# Reading a minibinder interface, mutation by mutation

The target, a tetratricopeptide repeat protein from Escherichia coli: MIAIDVEGNEKFRRHYEANIYNIGISHCGKYASVQTAAAPGKDGNILEVINLWSKTTIFSIKPEYGWADSYFFDLDENGGLRSLKVKCKNIGYFRYTAIGIPIDVEAYKDACLYKGNFNLKVEAARALLREHPSEKNAQKALKAIEMALNEGAKDRTDWAAAAFRIKGEANDLLGNFSDALDAYEKALSFNPKIGVQRRVNALRKKLQRLK

The starting design, a 94-residue minibinder: MRSKSDTVYILAQSEDGRLYELSYPLDGDDDDDDREVDVVVITDDDDDDDDDDDEDDDDDGVRRVRRRMPFDEFLRGLSPAVQRAILRIIDEER

Folding the sequences together gives this model.
Amino acid sequence: MIAIDVEGNEKFRRHYEANIYNIGISHCGKYASVQTAAAPGKDGNILEVINLWSKTTIFSIKPEYGWADSYFFDLDENGGLRSLKVKCKNIGYFRYTAIGIPIDVEAYKDACLYKGNFNLKVEAARALLREHPSEKNAQKALKAIEMALNEGAKDRTDWAAAAFRIKGEANDLLGNFSDALDAYEKALSFNPKIGVQRRVNALRKKLQRLK
Amino acid sequence: MRSKSDTVYILAQSEDGRLYELSYPLDGDDDDDDREVDVVVITDDDDDDDDDDDEDDDDDGVRRVRRRMPFDEFLRGLSPAVQRAILRIIDEER
């Protein structure tokens, strides 16, 4: 990445050992952002903010909000960086502090449940059940998983296995043990090593006792 | 797999104060007269034409508009000094 001023003078140059996914620049021209694609090594899958005037990296982090569509720099009256906001297409806007700390992670996860593609819905549902287990959240996760399955997750072996595992876990939390068993068995049909076999065995024993 | 960077990214400012983000592929048809490039234009104002960013709605008054356009057309919108700098950079990176 190379930055030049209005007179054609080069102000900044850096090479990344990964393809650049997207870049941004603040309105005043002081700050730039760079998000790289996944690649081996230190420059892969990073989000970096650079002060172009001092030629310094402000922060270099692993992205927390997926693949940013746009970058917005919130500046104080002296042109200092207060925060970075990223736009995730069709999902929303989410912030980092001036030093790269994500401050909207829970809002991002919640938005992914409803507005994310099937990948993001499965991941958000899994996080919801593991971090905040409850009957209410099991119902939210189950709704997101049914949407993800209908939006294409069922057509991809890895994502189908993950989605049916989360469906099983949500029904398990709700006490719907027959439905949980069915979902876990579907997950195993897509990936025998998905890591639910012990729970399947326990549920079969449990359901047998209720007869 | 490590890939060499086949794209140079240039941040430039035009004489009217607008900021541009140019993505120029180095390994494409470099002799193609009408080679297209991806450009992002950054504005203060709501220029409300067209293209649509999905929704602007962040109240910072800053808008990013993505365009794909012929490289020569993009260059002609810039000062001669900036044009020469961009062409020199591209030539040096090849």

The site lies mostly on the target's strands, where M1, I2, I4, I23 and I25 offer a hydrophobic surface. The binder's first strand pairs with the target backbone at I2 and I4, its second strand lies against target I23 to H27, and its second helix covers target I2, I4 and V6. Another part of the site mixes aromatic and polar target residues, including S70, F72, K85, K87 and Y93.

Every verdict on binding comes from a computed interface, so structures and outcomes alike are predictions, not measurements. Each design is compared with the current lead, initially the starting design. Mutations always refer to the binder.

## 1. V82I

Should we prioritize V82I when choosing which binders to make?

Result: There is no particular reason to; predicted binding is about the same. Valine and isoleucine at this position in the second helix both pack against target V6, so the extra carbon finds no new partner. Elsewhere, binder D56 gains contact with target Y93. The starting design remains the current lead.

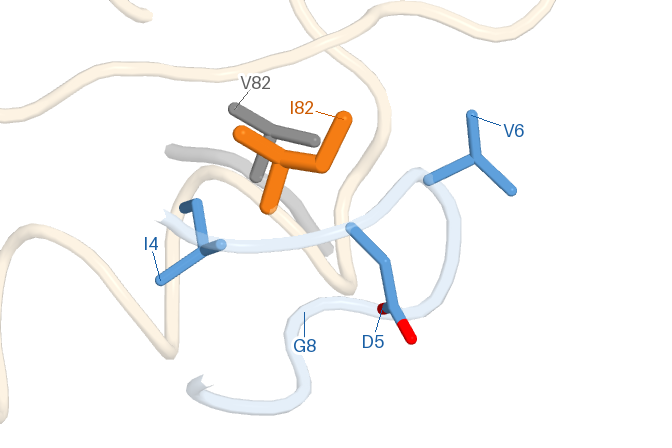
V82I beside target I4, D5, V6 and G8, with the old side chain gray, the new one orange and target residues blue. These views use one predicted model apiece and draw its polar contacts as dashes; the discussion ignores those that don't recur across predictions.

## 2. K4R + E55D

Is K4R + E55D favourable or unfavourable for binding?

Result: Neither; the prediction looks neutral. Binder K4, in a loop, grazes target N19, and arginine only adds glancing contacts with target H15 and E17. Position 55, in the fourth strand, has no lasting partner either way. Both mutations preserve charge, and neither is kept.

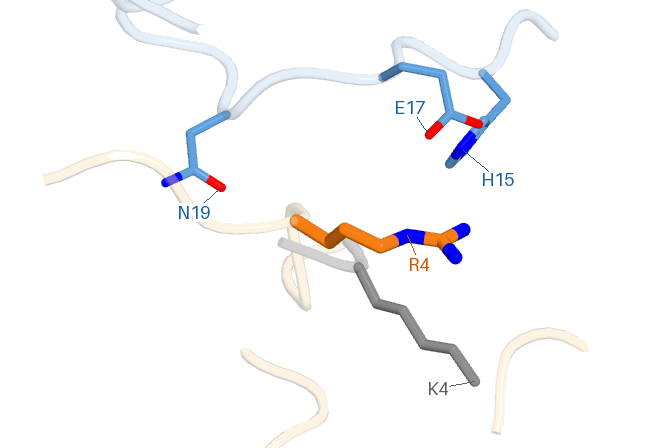
K4R near target H15, E17 and N19.

## 3. I10E

After I10E, how well is this binder expected to bind?

Result: Probably less well than before. Binder I10 sits in the first strand and packs against target I4. With glutamate, the complex cannot be placed reliably, so the new contacts are unknown. A charge is plausibly a poor replacement for a hydrophobic side chain here. I10 stays.

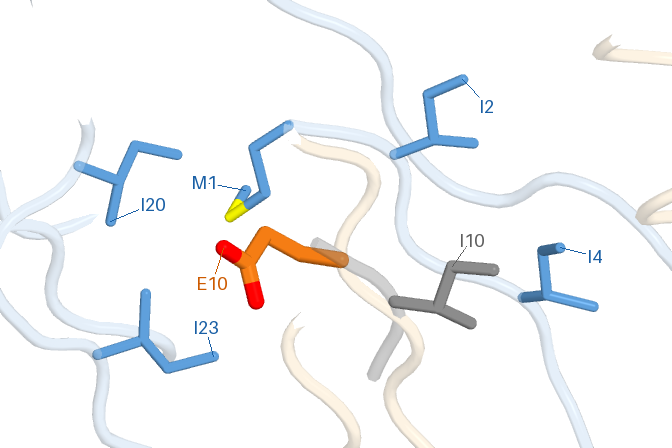
I10E with target M1, I2, I4, I20 and I23.

## 4. L19Q

Does L19Q deserve priority?

Result: Yes; predicted binding rises greatly. Leucine, in the second strand, lies against target I25 and H27. Glutamine keeps both and also reaches target G29. Meanwhile binder I42 gains target H27, and binder D57 gains target F72 and K87.

A longer side chain with a polar tip may suit this spot, where the hydrophobic strand gives way to a loop, although no new hydrogen bond accounts for the gain. This design becomes the current lead.

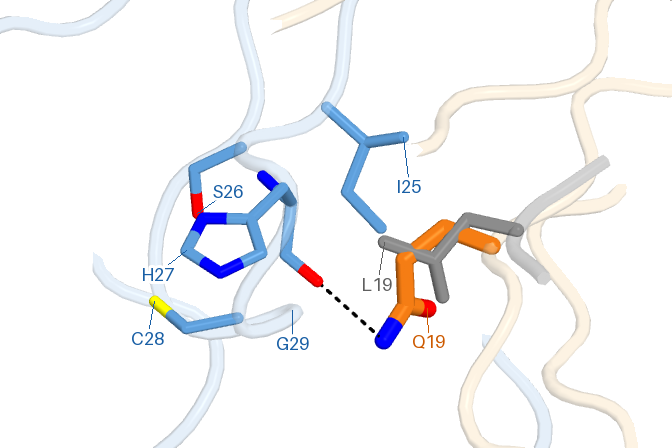
L19Q against target I25, S26, H27, C28 and G29.

## 5. D58N + V62I

Is D58N + V62I favourable or unfavourable?

Result: Favourable, by prediction. Binder D58, in the fourth strand, has no stable partner, whereas N58 forms a backbone hydrogen bond with target Y93. In the fifth strand, V62 touches target F72, while I62 touches target H27. Binder R64 also gains a hydrogen bond to target S70.

Removing a charge from this very acidic stretch may help it settle, and isoleucine offers more surface for packing, but we cannot divide the credit. Both mutations enter the current lead.

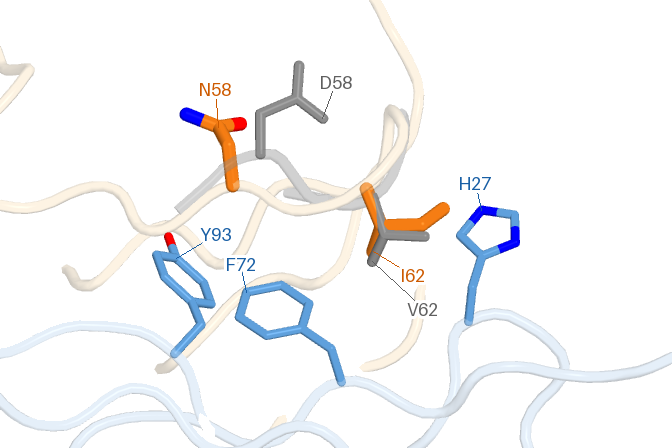
D58N + V62I with target H27, F72 and Y93.

## 6. D57V + I89V

With D57V + I89V, what binding should we expect?

Result: Probably better than before. Binder D57, in the fourth strand, hydrogen-bonds to target S70, packs against F72 and forms a salt bridge with K87. Valine gives these up and makes a backbone hydrogen bond to target Y93. Binder D56 takes over the contacts with target S70 and F72, while binder N58 loses its bond to target Y93 and binder D59 stops packing against target F72 and K85.

This suggests that the strand shifts along the target, perhaps helped by valine's preference for strands. In the second helix, I89V keeps target I2 but loses I4. Neither mutation is tested alone, and both join the current lead.

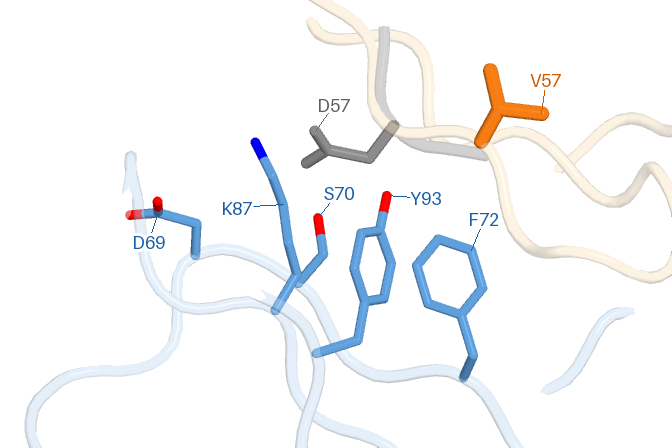
D57V with target D69, S70, F72, K87 and Y93.

## 7. Y9F + R63Y

Should Y9F + R63Y move up our list?

Result: No; predicted binding falls. In the first strand, F9 retains tyrosine's packing against target M1, I20 and I23 and its backbone pairing with I2. Lacking the hydroxyl, it loses the hydrogen bond to the backbone of target I20. Position 63, in the fifth strand, has no lasting target contact as either residue. This pair alone cannot tell us which mutation is responsible, and both are dropped.

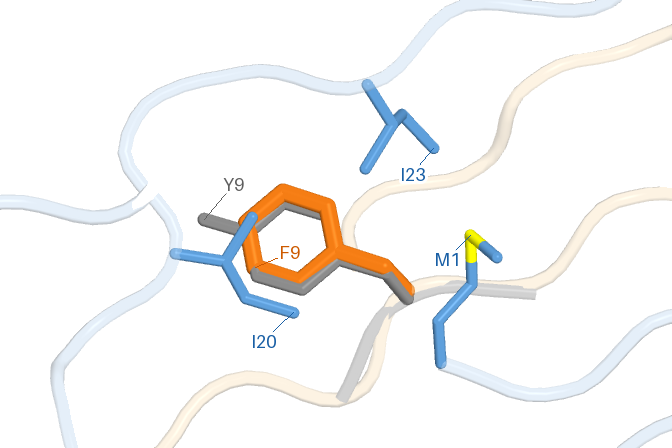
Y9F beside target M1, I20 and I23.

## 8. R64Y + E93F

Does R64Y + E93F help or hurt binding?

Result: It is predicted to hurt badly. Binder R64, in the fifth strand, hydrogen-bonds to target S70 and the backbone of I23. Tyrosine bonds instead to the backbones of target I25 and Y71, still packing against S70 and F72 and adding Y71. In the second helix, E93F trades a salt bridge with target R13 for packing against target I2.

Elsewhere, binder Q19 gains a bond to the backbone of target H27, and binder D56 loses target F72. The aromatic rings apparently cannot replace what the charged residues provide, though either mutation could dominate. Neither is kept.

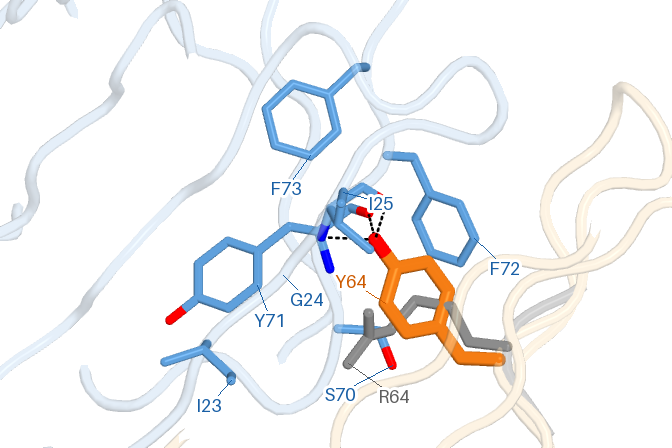
R64Y among target I23, I25, S70, Y71 and F72.

## 9. Y9F + R76A

How well should the binder do after Y9F + R76A?

Result: Probably about as well as before. F9 again keeps its packing and loses the bond to target I20. Position 76, in the first helix, has no regular target contact before or after. The hydroxyl thus looks dispensable, which casts suspicion on R63Y in design 7, for reasons the contacts do not reveal. The current lead stands.

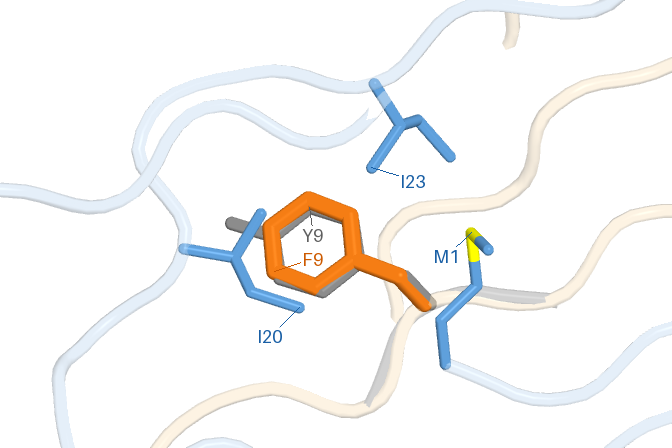
Y9F with target M1, I20 and I23.

## 10. E21M

Should we give E21M priority?

Result: No; predicted binding falls sharply. Binder E21, in the second strand, lies along target I23, G24 and I25 and hydrogen-bonds to the I25 backbone. Methionine retains only target I23. Binder L11, Q19 and I42 also lose target I25, G29 and H27, respectively, although Q19 gains a bond to the H27 backbone.

The carboxylate seems to anchor this region. Even among isoleucines, an exposed backbone group can call for a polar partner. E21 stays.

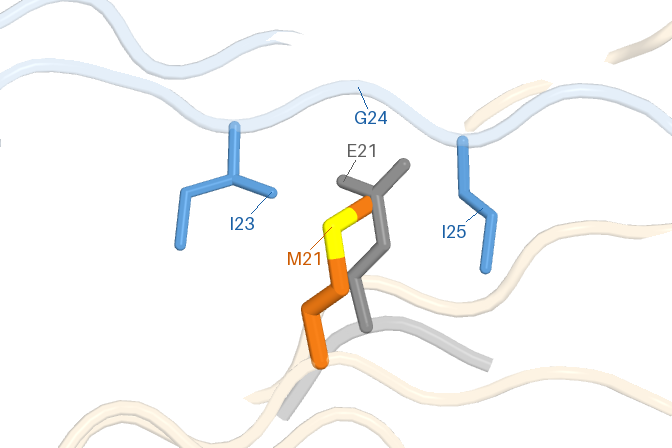
E21M against target I23, G24 and I25.

## 11. R2P + Q13T

Is R2P + Q13T favourable or unfavourable for binding?

Result: Neither, according to the prediction. Binder position 2, in a loop, makes no consistent contact. In the first strand, T13 touches target V6 as glutamine does and adds a backbone hydrogen bond with target I4. Binder S5 gains a backbone bond to target N19. These additions bring no clear benefit, and the pair is set aside.

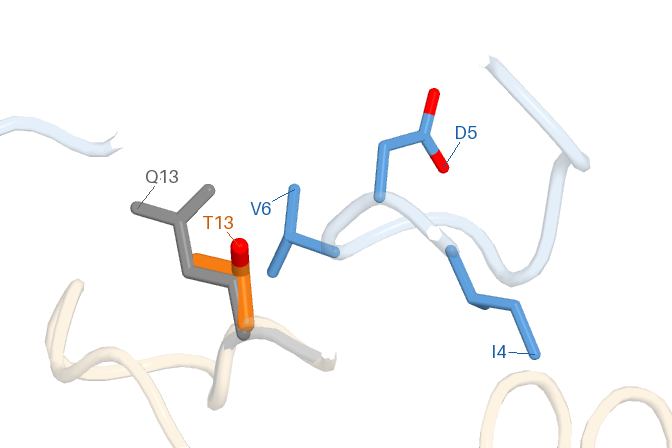
Q13T beside target I4, D5 and V6.

## 12. S3D + Y9F

After S3D + Y9F, how well is the binder likely to bind?

Result: Probably much as before. Binder S3, in the opening loop, has no steady partner; aspartate just brushes target H15, which binder R2 now also contacts. F9 again loses only the bond to target I20, supporting the view that the ring matters more than the hydroxyl. Neither mutation is retained.

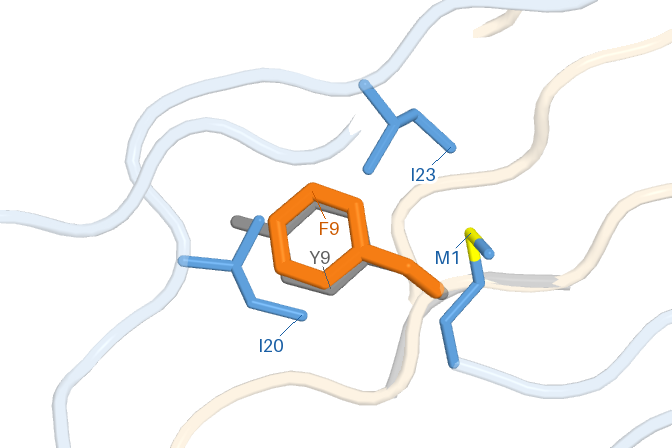
Y9F against target M1, I20 and I23.

## 13. I10V + N58V

Is I10V + N58V one to prioritize?

Result: No; predicted binding declines. V10 still packs against target I4. In the current lead, binder N58 touches target F72 and hydrogen-bonds to K85; valine exchanges these for a backbone bond to target Y93. Binder D56 loses target S70 and F72, while binder V57 gains target F72 and K87, and binder Q19 gains target H27.

The fourth strand seems to rearrange at the expense of polar contacts, but the smaller side chain at position 10 could also contribute. Both mutations are dropped.

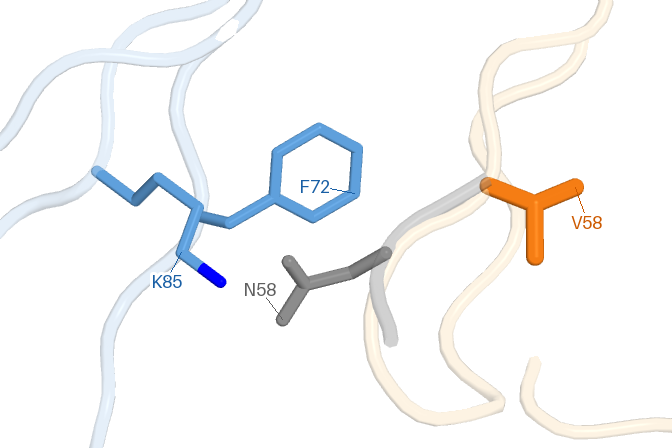
N58V with target F72 and K85.

## 14. S3D + Q13T

Does S3D + Q13T work for or against binding?

Result: Neither; it is predicted to be neutral. Binder D3 now skims target E17 and N19, suggesting a loop with no fixed partner. T13 keeps target V6, this time without the backbone bond to I4, and binder S5 again bonds to target N19. The current lead is unchanged.

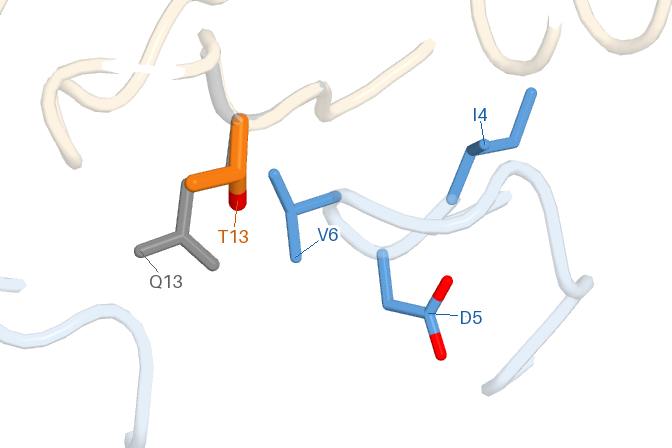
Q13T near target I4, D5 and V6.

## 15. Q13T

With Q13T alone, what binding do we expect?

Result: Probably about the same as before. Threonine preserves the contact with target V6, and the backbone bond to target I4 reappears. Threonine suits strands, but this bond comes and goes between designs without changing the outcome. Q13 stays.

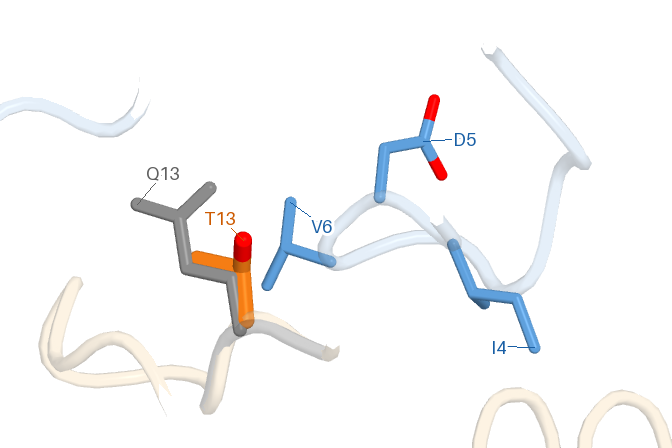
Q13T with target I4, D5 and V6.

## 16. Q19L + T43N

Should we prioritize Q19L + T43N?

Result: No; predicted binding drops steeply. In the current lead, binder Q19 touches target I25 and G29; leucine touches both and H27 too. In the third strand, T43N loses a faint contact with target H27. Binder I62 loses target F72, and binder R64 its hydrogen bond to target S70.

T43N may contribute, but the outcome agrees with design 4. Since leucine also reaches target G29 here, glutamine's advantage more likely involves polarity than reach. Neither mutation is kept.

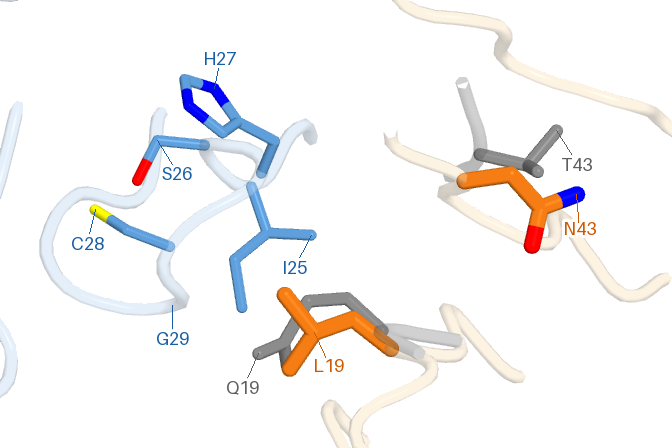
Q19L + T43N beside target I25, S26, H27, C28 and G29.

## 17. R2P

Is R2P by itself favourable or unfavourable?

Result: Neither; the prediction is about the same. Arginine and proline both lack a lasting target contact, so losing the charge and stiffening this loop apparently matter little. R2 stays.

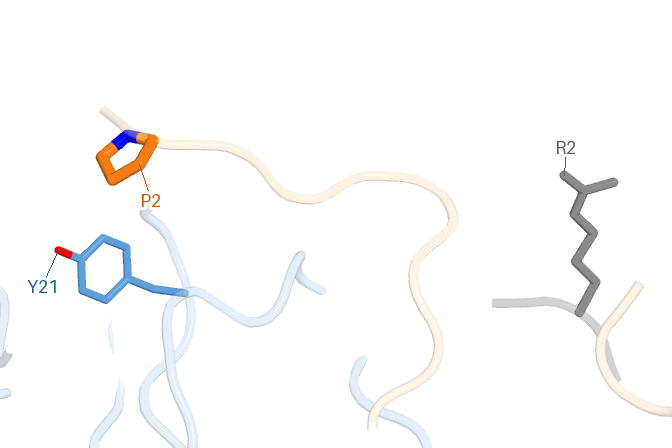
R2P with target Y21, the old binder laid onto the new pose.

## What this target wants from a binder

The best design is design 6, carrying L19Q + D57V + D58N + V62I + I89V. Its modelled interface is confident, and its predicted binding is far better than at the start.

Its sequence: MRSKSDTVYILAQSEDGRQYELSYPLDGDDDDDDREVDVVVITDDDDDDDDDDDEDVNDDGIRRVRRRMPFDEFLRGLSPAVQRAILRVIDEER

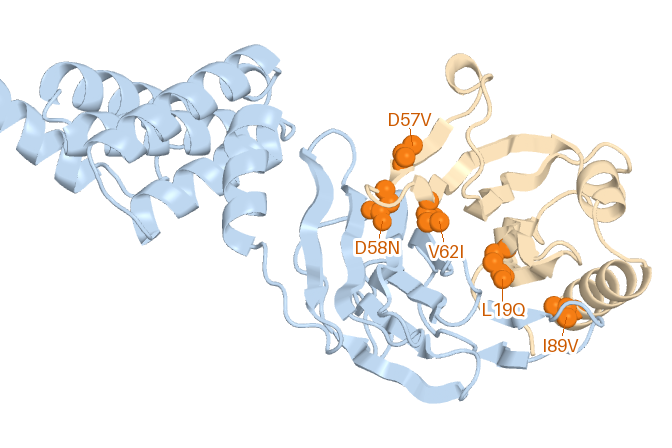
The whole final complex, target pale blue and binder pale orange, with side chains that differ from the start as orange spheres.

The predictions favour a first strand that pairs with target I2 and I4 and covers the hydrophobic surface, using an aromatic ring at binder position 9 and aliphatic side chains at 10 and 11. Binder V82, A85 and V89 add packing from the helix. Around target I25, the clearest preferences are polar: glutamine at binder position 19, and glutamate at 21 to bond with the target backbone.

The favoured fourth strand has V57 bonding through its backbone to target Y93, with binder D56, N58 and D59 offering polar or acidic partners to target S70, K85 and K87. Binder I62 packs against target H27 and F72, binder R64 bonds to target I23 and S70, and binder E92 and E93 pair with target R13. Support for these choices comes from paired mutations or modelled contacts alone.

The predictions argue against glutamate at binder position 10, leucine at 19 and methionine at 21, and against the pairs R64Y + E93F, I10V + N58V and Y9F + R63Y. The mutations tried in the opening loop and at positions 13 and 82 offer little. Above all, the predictions favour keeping polar side chains where they meet the target's backbone and loops, however hydrophobic the neighbouring surface looks.